# Editing an antibody against a glutaredoxin domain

The surface this antibody covered was mostly one face of a helix, lined with charged and polar side chains, together with the loop after it and the start of a strand. It belonged to a glutaredoxin domain-containing protein from Eubacteriales, and the binder was an Fv, a pair of heavy and light variable domains. Structures and outcomes alike came from computational assessment of the interface, not from experiments.

Target sequence: MGDYHVTLFVSPWNKTGCDEAKDFLENRGIQYVEKNTQDHGARGELIKKTGGLDTPTLVVNGHTVVGYLPNKWEHLLSEEPLELT

Starting design: VH: DVQLQESGPSLVKPSQTLSLTCSVTGDTSSILSWSWIRKFPGNRLEYMGYVTSSGKTYYNPSLKSRISITRDTSKNQYYLDLNSVTTEDTATYYCANRGGIYWGQGTLVTVSA VL: DIVLTQSPATLSVTPGNSVSLSCRASQSVSSNLHWYQQKSHESPRLLIKFAYRLLSGIPSRFSGSGSGTDFTLSINSVETEDFGMYFCQQRGSGSRTFGGGTKLEIK

The predicted pose of the binder on its target:
């Protein structure tokens, strides 16, 4: 198990969900880059990836999950990466 | 309800290894990471590191060459080993879940000749 | 390496008065700043996580504010059980540091 390239998009508009997402990642020892959609660069990036501004949004090695979906997040983060380069 | 309890020697001699056990009871199904923290005389807190149930670790760089944090998930026990201690390692040692919700009561370890 | 500077080191207050405790980070920690209370002979108790989210069971007289580098813990109408040490903590992607603490004591 190694560190994935993990990005978490957050916003103040769903603080509860975003805090839960941070707790989820911390509980599992996952290092991640936090991007807040109040920053225009992060906002543009999220729109390009998802077509919207929903947060939290998790990106793991290019795979994007919109919303705090702990079962889906667990699956994506806990297995051997299928194709990481 | 989750309860943590530290155990181990209260006195350790310089150059020895300090070894402590954190025993955890209660419903821990949602808790996957466990930390060690110490409080020095003078009320300074230092985060020492964590271990996850899968065995991933983090160690404070100030301790990196001397610290090991391990686990036995079948016993729900988490272990701290700190090598080559000096009197500056005298502190109260706490285990906690990494979220900081549940803490043991702490155990004072004195390092002296 | 993130340094958290808490001020004042000691704060004397008469019960019933309100206080504010400061924590300043050497670089931005976003909202990833948390507050603990520790009374004599007790373990640390998490009061506030993510700058201002109050933990269940913590009295509403406690509140937090701030983001980036400057954070405040406020206690409205201090009660006698509130005296003790208060620590801020930043949480990074593994690293964690505590501030030096503020001692809240009876005036």
């Amino acid at each position: 198990m190694g560190d994935y390239h993990v990005t978490l998009f957050v916003s103040p508009w769903n603080k509860t969900g975003c805090d839960e997402a941070k707790d989820f990642l911390e509980n599992r020892g996952i290092q991640y880059v936090e991007k807040n959609t109040q920053d225009h660069g992060a906002r543009g990036e999220l729109i390009k990836k998802t077509g919207g501004l929903d947060t939290p949004t998790l990106v793991v090695n290019g795979h994007t999950v919109v919303g705090y979906l702990p079962n889906k997040w667990e699956h994506l983060l806990s297995e051997e990466p299928l194709e990481l380069t | 309800d989750v309860q943590l309890q530290e155990s181990g020697p209260s006195l350790v001699k310089p150059s020895q290894t300090l070894s402590l056990t954190c025993s955890v009871t209660g419903d821990t199904s949602s808790i996957l990471s466990w930390s060690w923290i110490r409080k020095f005389p003078g009320n300074r807190l230092e985060y020492m590191g964590y271990v996850t149930s899968s065995g991933k670790t983090y160690y404070n760089p100030s301790l990196k060459s001397r610290i090991s944090i391990t686990r036995d998930t079948s016993k729900n026990q988490y272990y701290l080993d700190l090598n080559s201690v000096t009197t500056e390692d005298t502190a109260t040692y706490y285990c906690a879940n990494r979220g900081g919700i549940y803490w043991g009561q702490g155990t004072l370890v004195t390092v002296s000749a | 390496d993130i340094v958290l500077t808490q001020s004042p080191a000691t704060l004397s207050v008469t019960p019933g008065n309100s206080v504010s405790l400061s924590c300043r980070a050497s670089q931005s920690v976003s909202s990833n700043l948390h507050w603990y209370q520790q009374k004599s002979h007790e373990s640390p108790r998490l009061l506030i996580k993510f700058a201002y989210r109050l933990l269940s069971g913590i009295p509403s007289r406690f509140s937090g504010s701030g983001s980036g580098t400057d954070f405040t813990l406020s206690i409205n109408s201090v009660e006698t059980e509130d005296f003790g040490m208060y620590f801020c903590q930043q949480r990074g992607s593994g690293s964690r540091t505590f501030g030096g603490g503020t001692k809240l004591e009876i005036k």

Binder residues carry the prefix H: for the heavy chain or L: for the light chain, and target residues have no prefix. Numbering runs sequentially along each chain and follows no antibody scheme.

In the starting model, the light chain lay along the helix at K15, D19, K22, D23 and E26, and also reached Y32 and E34. The heavy chain covered the end of the helix and the turn beyond it, from E26 to G29. Each trial edited the running best and was compared with it.

Trial 1. The edit L:S30→N replaced a serine in CDR-L1 that hydrogen-bonded to E34 on the target's strand. The variant ranked higher and became the running best. The asparagine only grazed E34, and the hydrogen bond was gone. The contacts did not explain the gain, though they suggested that this bond was dispensable, perhaps because L:N32 also held E34.

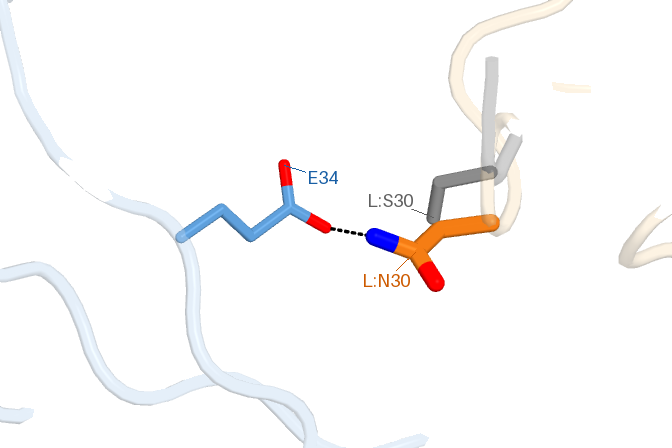
L:S30→N beside E34, with the old side chain in gray, the new one in orange and the target residue in blue. Throughout, dashed lines are the polar contacts of just the one model drawn; the text counts only contacts that most of the models share.

Trial 2. H:S53→T/H:Y58→H changed two CDR-H2 residues, neither of which had a lasting contact with the target. Computed binding went up, and both edits were carried forward. The new side chains made no steady contact either. Elsewhere, H:S33 settled against N27 and L:N30 against E34, while L:S93 lost its hydrogen bond to the Y32 backbone. A small shift in how the antibody sat may have helped, but neither edit could be credited alone.

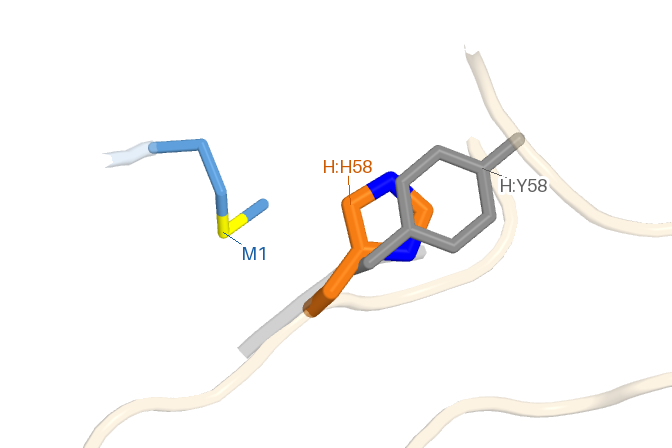
H:Y58→H, shown with target residue M1.

Trial 3. In H:R98→L/L:G94→S, the CDR-H3 arginine being replaced had hydrogen-bonded to the backbone of E26, and the CDR-L3 glycine had just brushed Q31. The pair came out ahead in the prediction and joined the running best. The leucine rested against E26, while the serine still only brushed Q31. H:Y50 gained a hydrogen bond to Q31, and the packing that H:S33 and L:N30 had acquired in trial 2 disappeared. Since L:R91 and L:R96 already paired with the charge of E26, a nonpolar neighbor may have suited it better than another arginine, although the leucine was never tested alone.

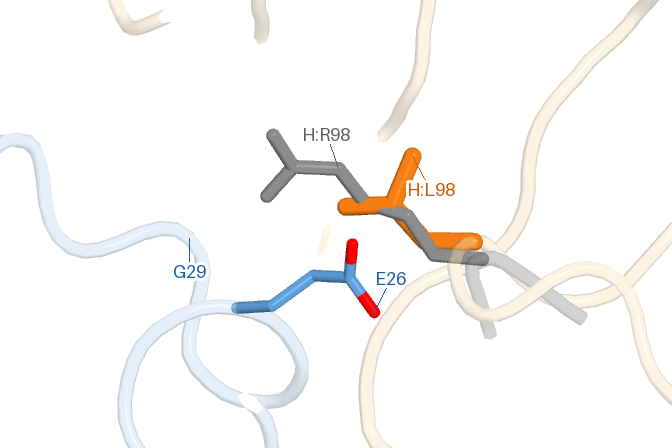
H:R98→L with target residues E26 and G29.

Trial 4. H:S33→A/L:R91→G removed a CDR-H1 hydroxyl that hydrogen-bonded to the N27 backbone and a CDR-L3 arginine that formed a salt bridge with E26. This variant ranked far lower and was set aside. It could not be placed reliably on the target, so its contacts were unknown. Losing either polar interaction could have been costly, and glycine may also have loosened the light-chain loop.

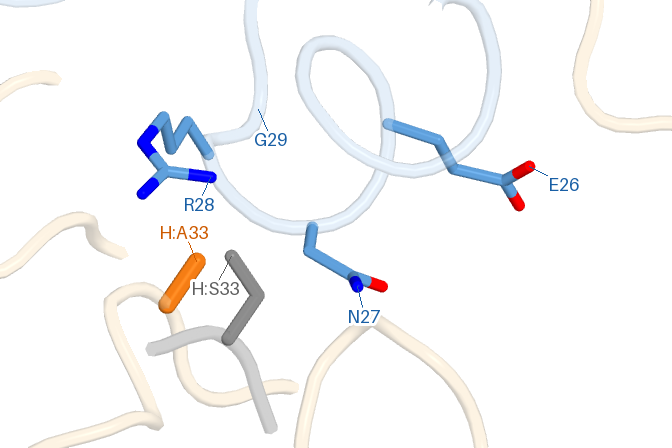
H:S33→A beside the target stretch from E26 to G29.

Trial 5. H:T57→I/L:G92→F put larger, hydrophobic side chains at positions in CDR-H2 and CDR-L3 that had no regular contact with the target. Computed binding fell sharply, and the running best stayed as it was. No dependable pose emerged to explain the drop. One possibility was that a phenylalanine directly after L:R91 crowded or reshaped the loop serving E26, but the isoleucine could also have contributed.

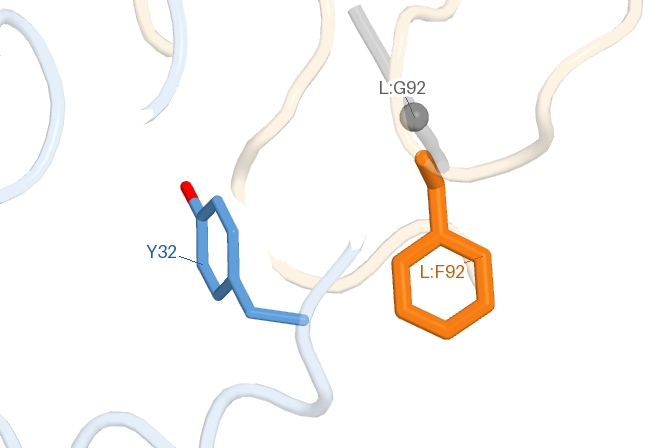
L:G92→F, shown with target residue Y32.

Trial 6. The edits H:L98→Y/L:Y52→F exchanged the leucine lying against E26 and a CDR-L2 tyrosine lying against K15. They were predicted to diminish binding greatly and were not kept. The phenylalanine still met K15, and the new tyrosine spread across D23, E26 and N27. However, L:R96 lost its salt bridge to E26, and H:S33 traded its hydrogen bond to the N27 backbone for other contacts with that residue. The bulky ring at H:98 plausibly disturbed its neighbors, though the effect of the hydroxyl lost at L:52 could not be separated out.

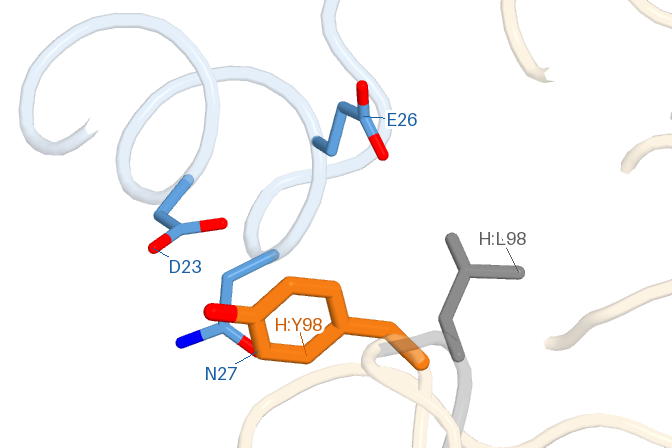
H:L98→Y with target residues D23, E26 and N27.

Trial 7. H:S33→A was tried by itself, removing only the hydroxyl that bonded to the backbone of N27. The design came out far behind in the prediction, so the serine stayed. Alanine made only glancing contact with N27 and G29. H:S30 and H:L32 also lost their original holds on N27, although H:L32 formed a new backbone-to-backbone hydrogen bond there. The serine therefore seemed to align CDR-H1 on the end of the helix. This edit alone was enough for a large loss, which left the cost of L:R91→G in trial 4 unknown.

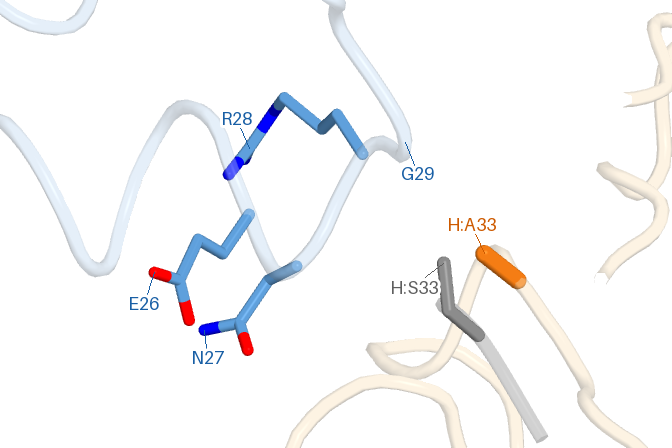
H:S33→A with target residues E26, N27, R28 and G29.

Trial 8. L:R96→Y swapped a CDR-L3 arginine, salt-bridged to E26, for an uncharged aromatic residue. Computed binding went down steeply, and the arginine was retained. The tyrosine merely skimmed Q31, and the hydrogen bonds from H:Y50 to Q31 and from the L:F50 backbone to K15 were lost. New packing of L:N30 against E34 and L:R53 against D19 did not compensate. As a single edit, this was good evidence that the model favored a positive charge here to meet E26.

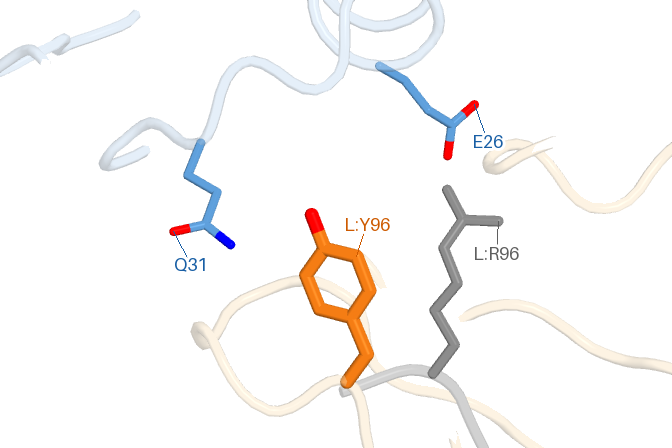
L:R96→Y with target residues E26 and Q31.

Trial 9. L:F50→G/L:R53→K altered CDR-L2, where the phenylalanine lay across D19, K22 and D23 and hydrogen-bonded to K15 through its backbone. The arginine had only a faint contact with D19. The variant ranked much lower and was dropped, with no trustworthy pose to inspect. Arginine to lysine preserved the charge, so the missing ring was the likelier cause. Even a charged helix offers the carbon stems of its side chains as a surface for an aromatic ring.

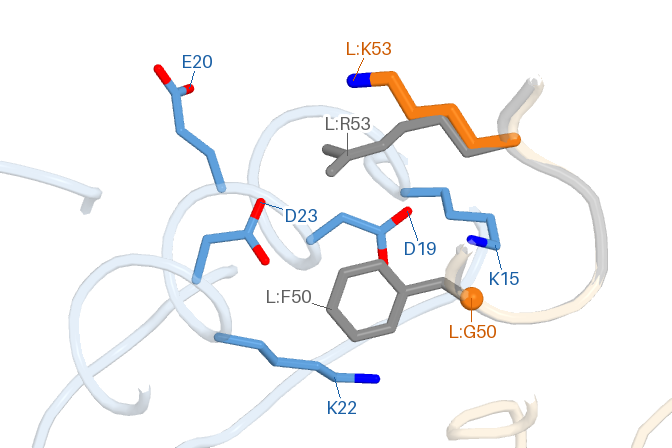
L:F50→G/L:R53→K laid onto the earlier design's pose, with target residues K15, D19, E20, K22 and D23.

Trial 10. H:I31→Q/H:H58→L replaced a CDR-H1 isoleucine that lightly touched N27 and a CDR-H2 histidine that by then lightly touched Q31. The prediction put this pair far behind, and neither edit was kept. The glutamine reached a new partner, hydrogen-bonding to E74, while the leucine remained at the fringe of Q31 and L:F50 gained contact with E26. Meanwhile, the backbones of H:S30 and H:L32 lost their hydrogen bonds to N27. Reaching E74 may have drawn the loop away from more valuable contacts, though the leucine's share was unresolved.

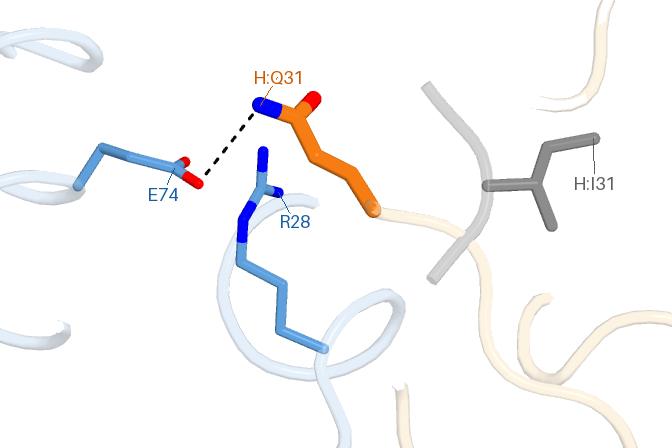
H:I31→Q with target residues R28 and E74, the old binder laid onto the new pose.

Trial 11. L:F50→Q/L:Y52→W changed both aromatic residues of CDR-L2, the first spanning D19, K22 and D23 and the second leaning on K15. Predicted binding dropped heavily, leaving the running best unchanged. The modelled placement was too uncertain to give contacts. A flexible, polar glutamine may have been a poor substitute for the flat ring, consistent with trial 9, or tryptophan may have been too large beside K15.

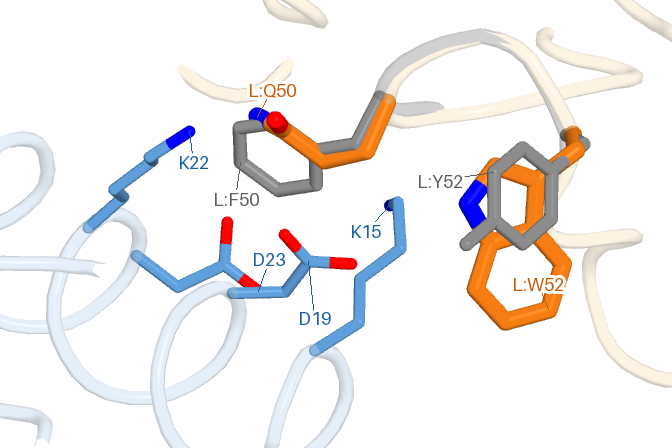
L:F50→Q/L:Y52→W superimposed on the earlier design's pose, with target residues K15, D19, K22 and D23.

Trial 12. H:L32→T/H:S33→I changed adjacent CDR-H1 residues. The leucine had nestled against N27 and R28 and bonded to N27 through its own backbone, while the serine had bonded to the backbone of N27. The variant ranked far below the running best and was discarded. No reliable complex was obtained. Isoleucine, like alanine in trial 7, lacked the serine's hydroxyl, which offered a likely explanation, and the shorter threonine may have given up packing as well.

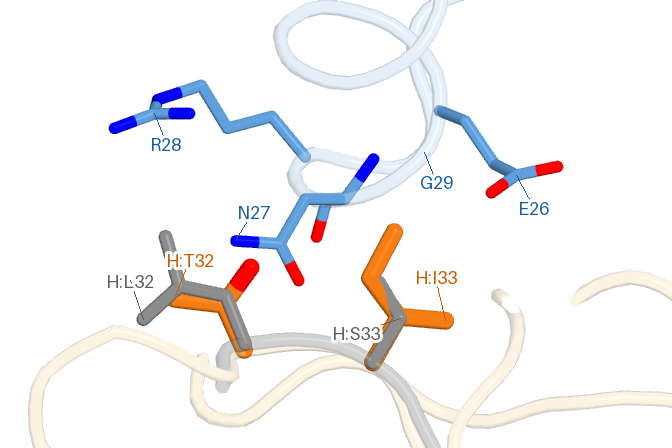
H:L32→T/H:S33→I laid onto the earlier design's pose, beside target residues E26 to G29.

Trial 13. H:Y50→H/H:K56→I edited CDR-H2, where the tyrosine covered G29 and hydrogen-bonded to Q31, and the lysine grazed R28 and I30. Computed binding went down, though less than in the other rejected trials, and the edits were not carried forward. The histidine scarcely reached G29 and made no bond to Q31, while the isoleucine packed against M1. The smaller ring was probably too short to do the tyrosine's work, but removing the lysine could also have mattered.

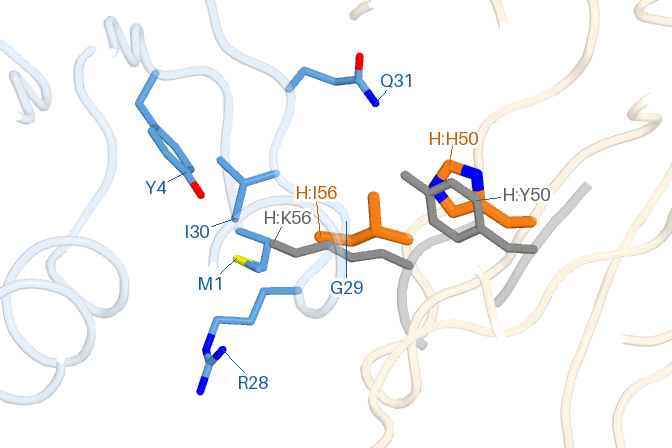
H:Y50→H/H:K56→I with target residues M1, Y4 and R28 to Q31.

Trial 14. H:G99→S/L:R96→V changed two neighbors of E26: a CDR-H3 glycine in marginal contact with it and an arginine salt-bridged to it. The edits were predicted to diminish binding severely and were left behind. There was no credible pose to examine. Valine could no more pair with the carboxylate than tyrosine could in trial 8, so the lost charge was a plausible cause, with the serine's effect unknown.

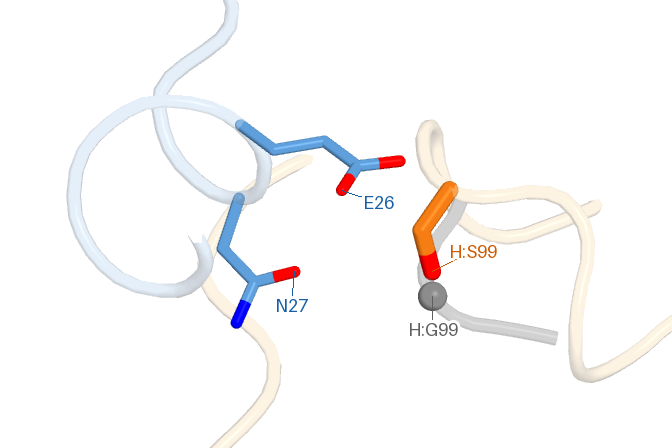
H:G99→S with target residues E26 and N27.

Trial 15. L:N30→K/L:K49→R replaced the asparagine at the edge of E34 and a framework lysine that formed a salt bridge with D23. This design came out far behind in the prediction and was not adopted. Its position on the target was uncertain, so contacts could not explain the result. Both new side chains were positive and replaced residues near acidic ones, which suggested that matching charge was insufficient without suitable length and shape.

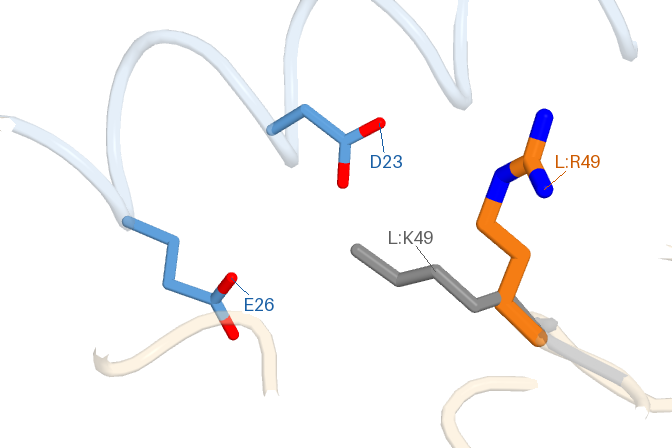
L:K49→R laid onto the earlier design's pose, with target residues D23 and E26.

The best design overall was the one reached in trial 3, carrying H:S53→T/H:Y58→H/H:R98→L/L:S30→N/L:G94→S. It ranked far higher than the starting design, and its interface was predicted with moderate confidence.

Final design: VH: DVQLQESGPSLVKPSQTLSLTCSVTGDTSSILSWSWIRKFPGNRLEYMGYVTTSGKTHYNPSLKSRISITRDTSKNQYYLDLNSVTTEDTATYYCANLGGIYWGQGTLVTVSA VL: DIVLTQSPATLSVTPGNSVSLSCRASQSVNSNLHWYQQKSHESPRLLIKFAYRLLSGIPSRFSGSGSGTDFTLSINSVETEDFGMYFCQQRGSSSRTFGGGTKLEIK

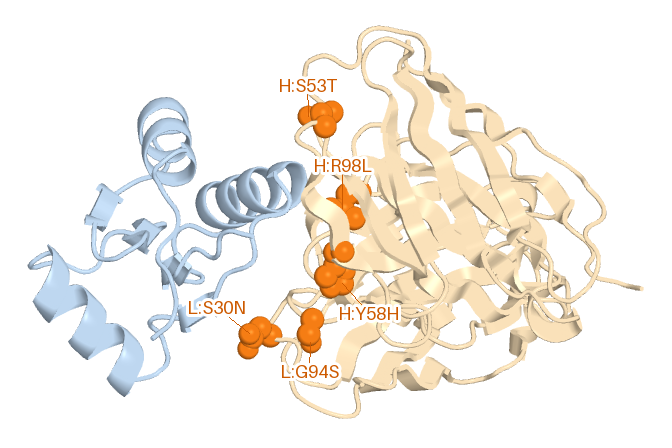
The whole final complex, with the target in pale blue, the binder in pale orange and the side chains that differ from the start as orange spheres.

Against this target, the predictions favored a binder anchored on E26 and N27 near the end of the helix. The clearest evidence, from single edits, supported an arginine at L:96 to pair with E26 and a small hydroxyl side chain at H:33 to bond to the N27 backbone. Asparagine was also preferred to serine at L:30. Paired edits pointed less firmly to leucine at H:98 against E26, phenylalanine at L:50 across D19, K22 and D23, and tyrosine at H:50 over G29 and Q31. The best model also kept H:L32 on N27 and R28, L:R91 on E26, L:K49 on D23, L:Y52 on K15 and the polar L:S31 and L:N32 on K22, though none was tested alone.

The predictions disfavored removing the anchoring charge or hydroxyl and, more tentatively, stripping the ring from L:50 or adding one at H:98 or L:92. They also went against variants that gained new contacts while giving up the established bonds to E26 and N27.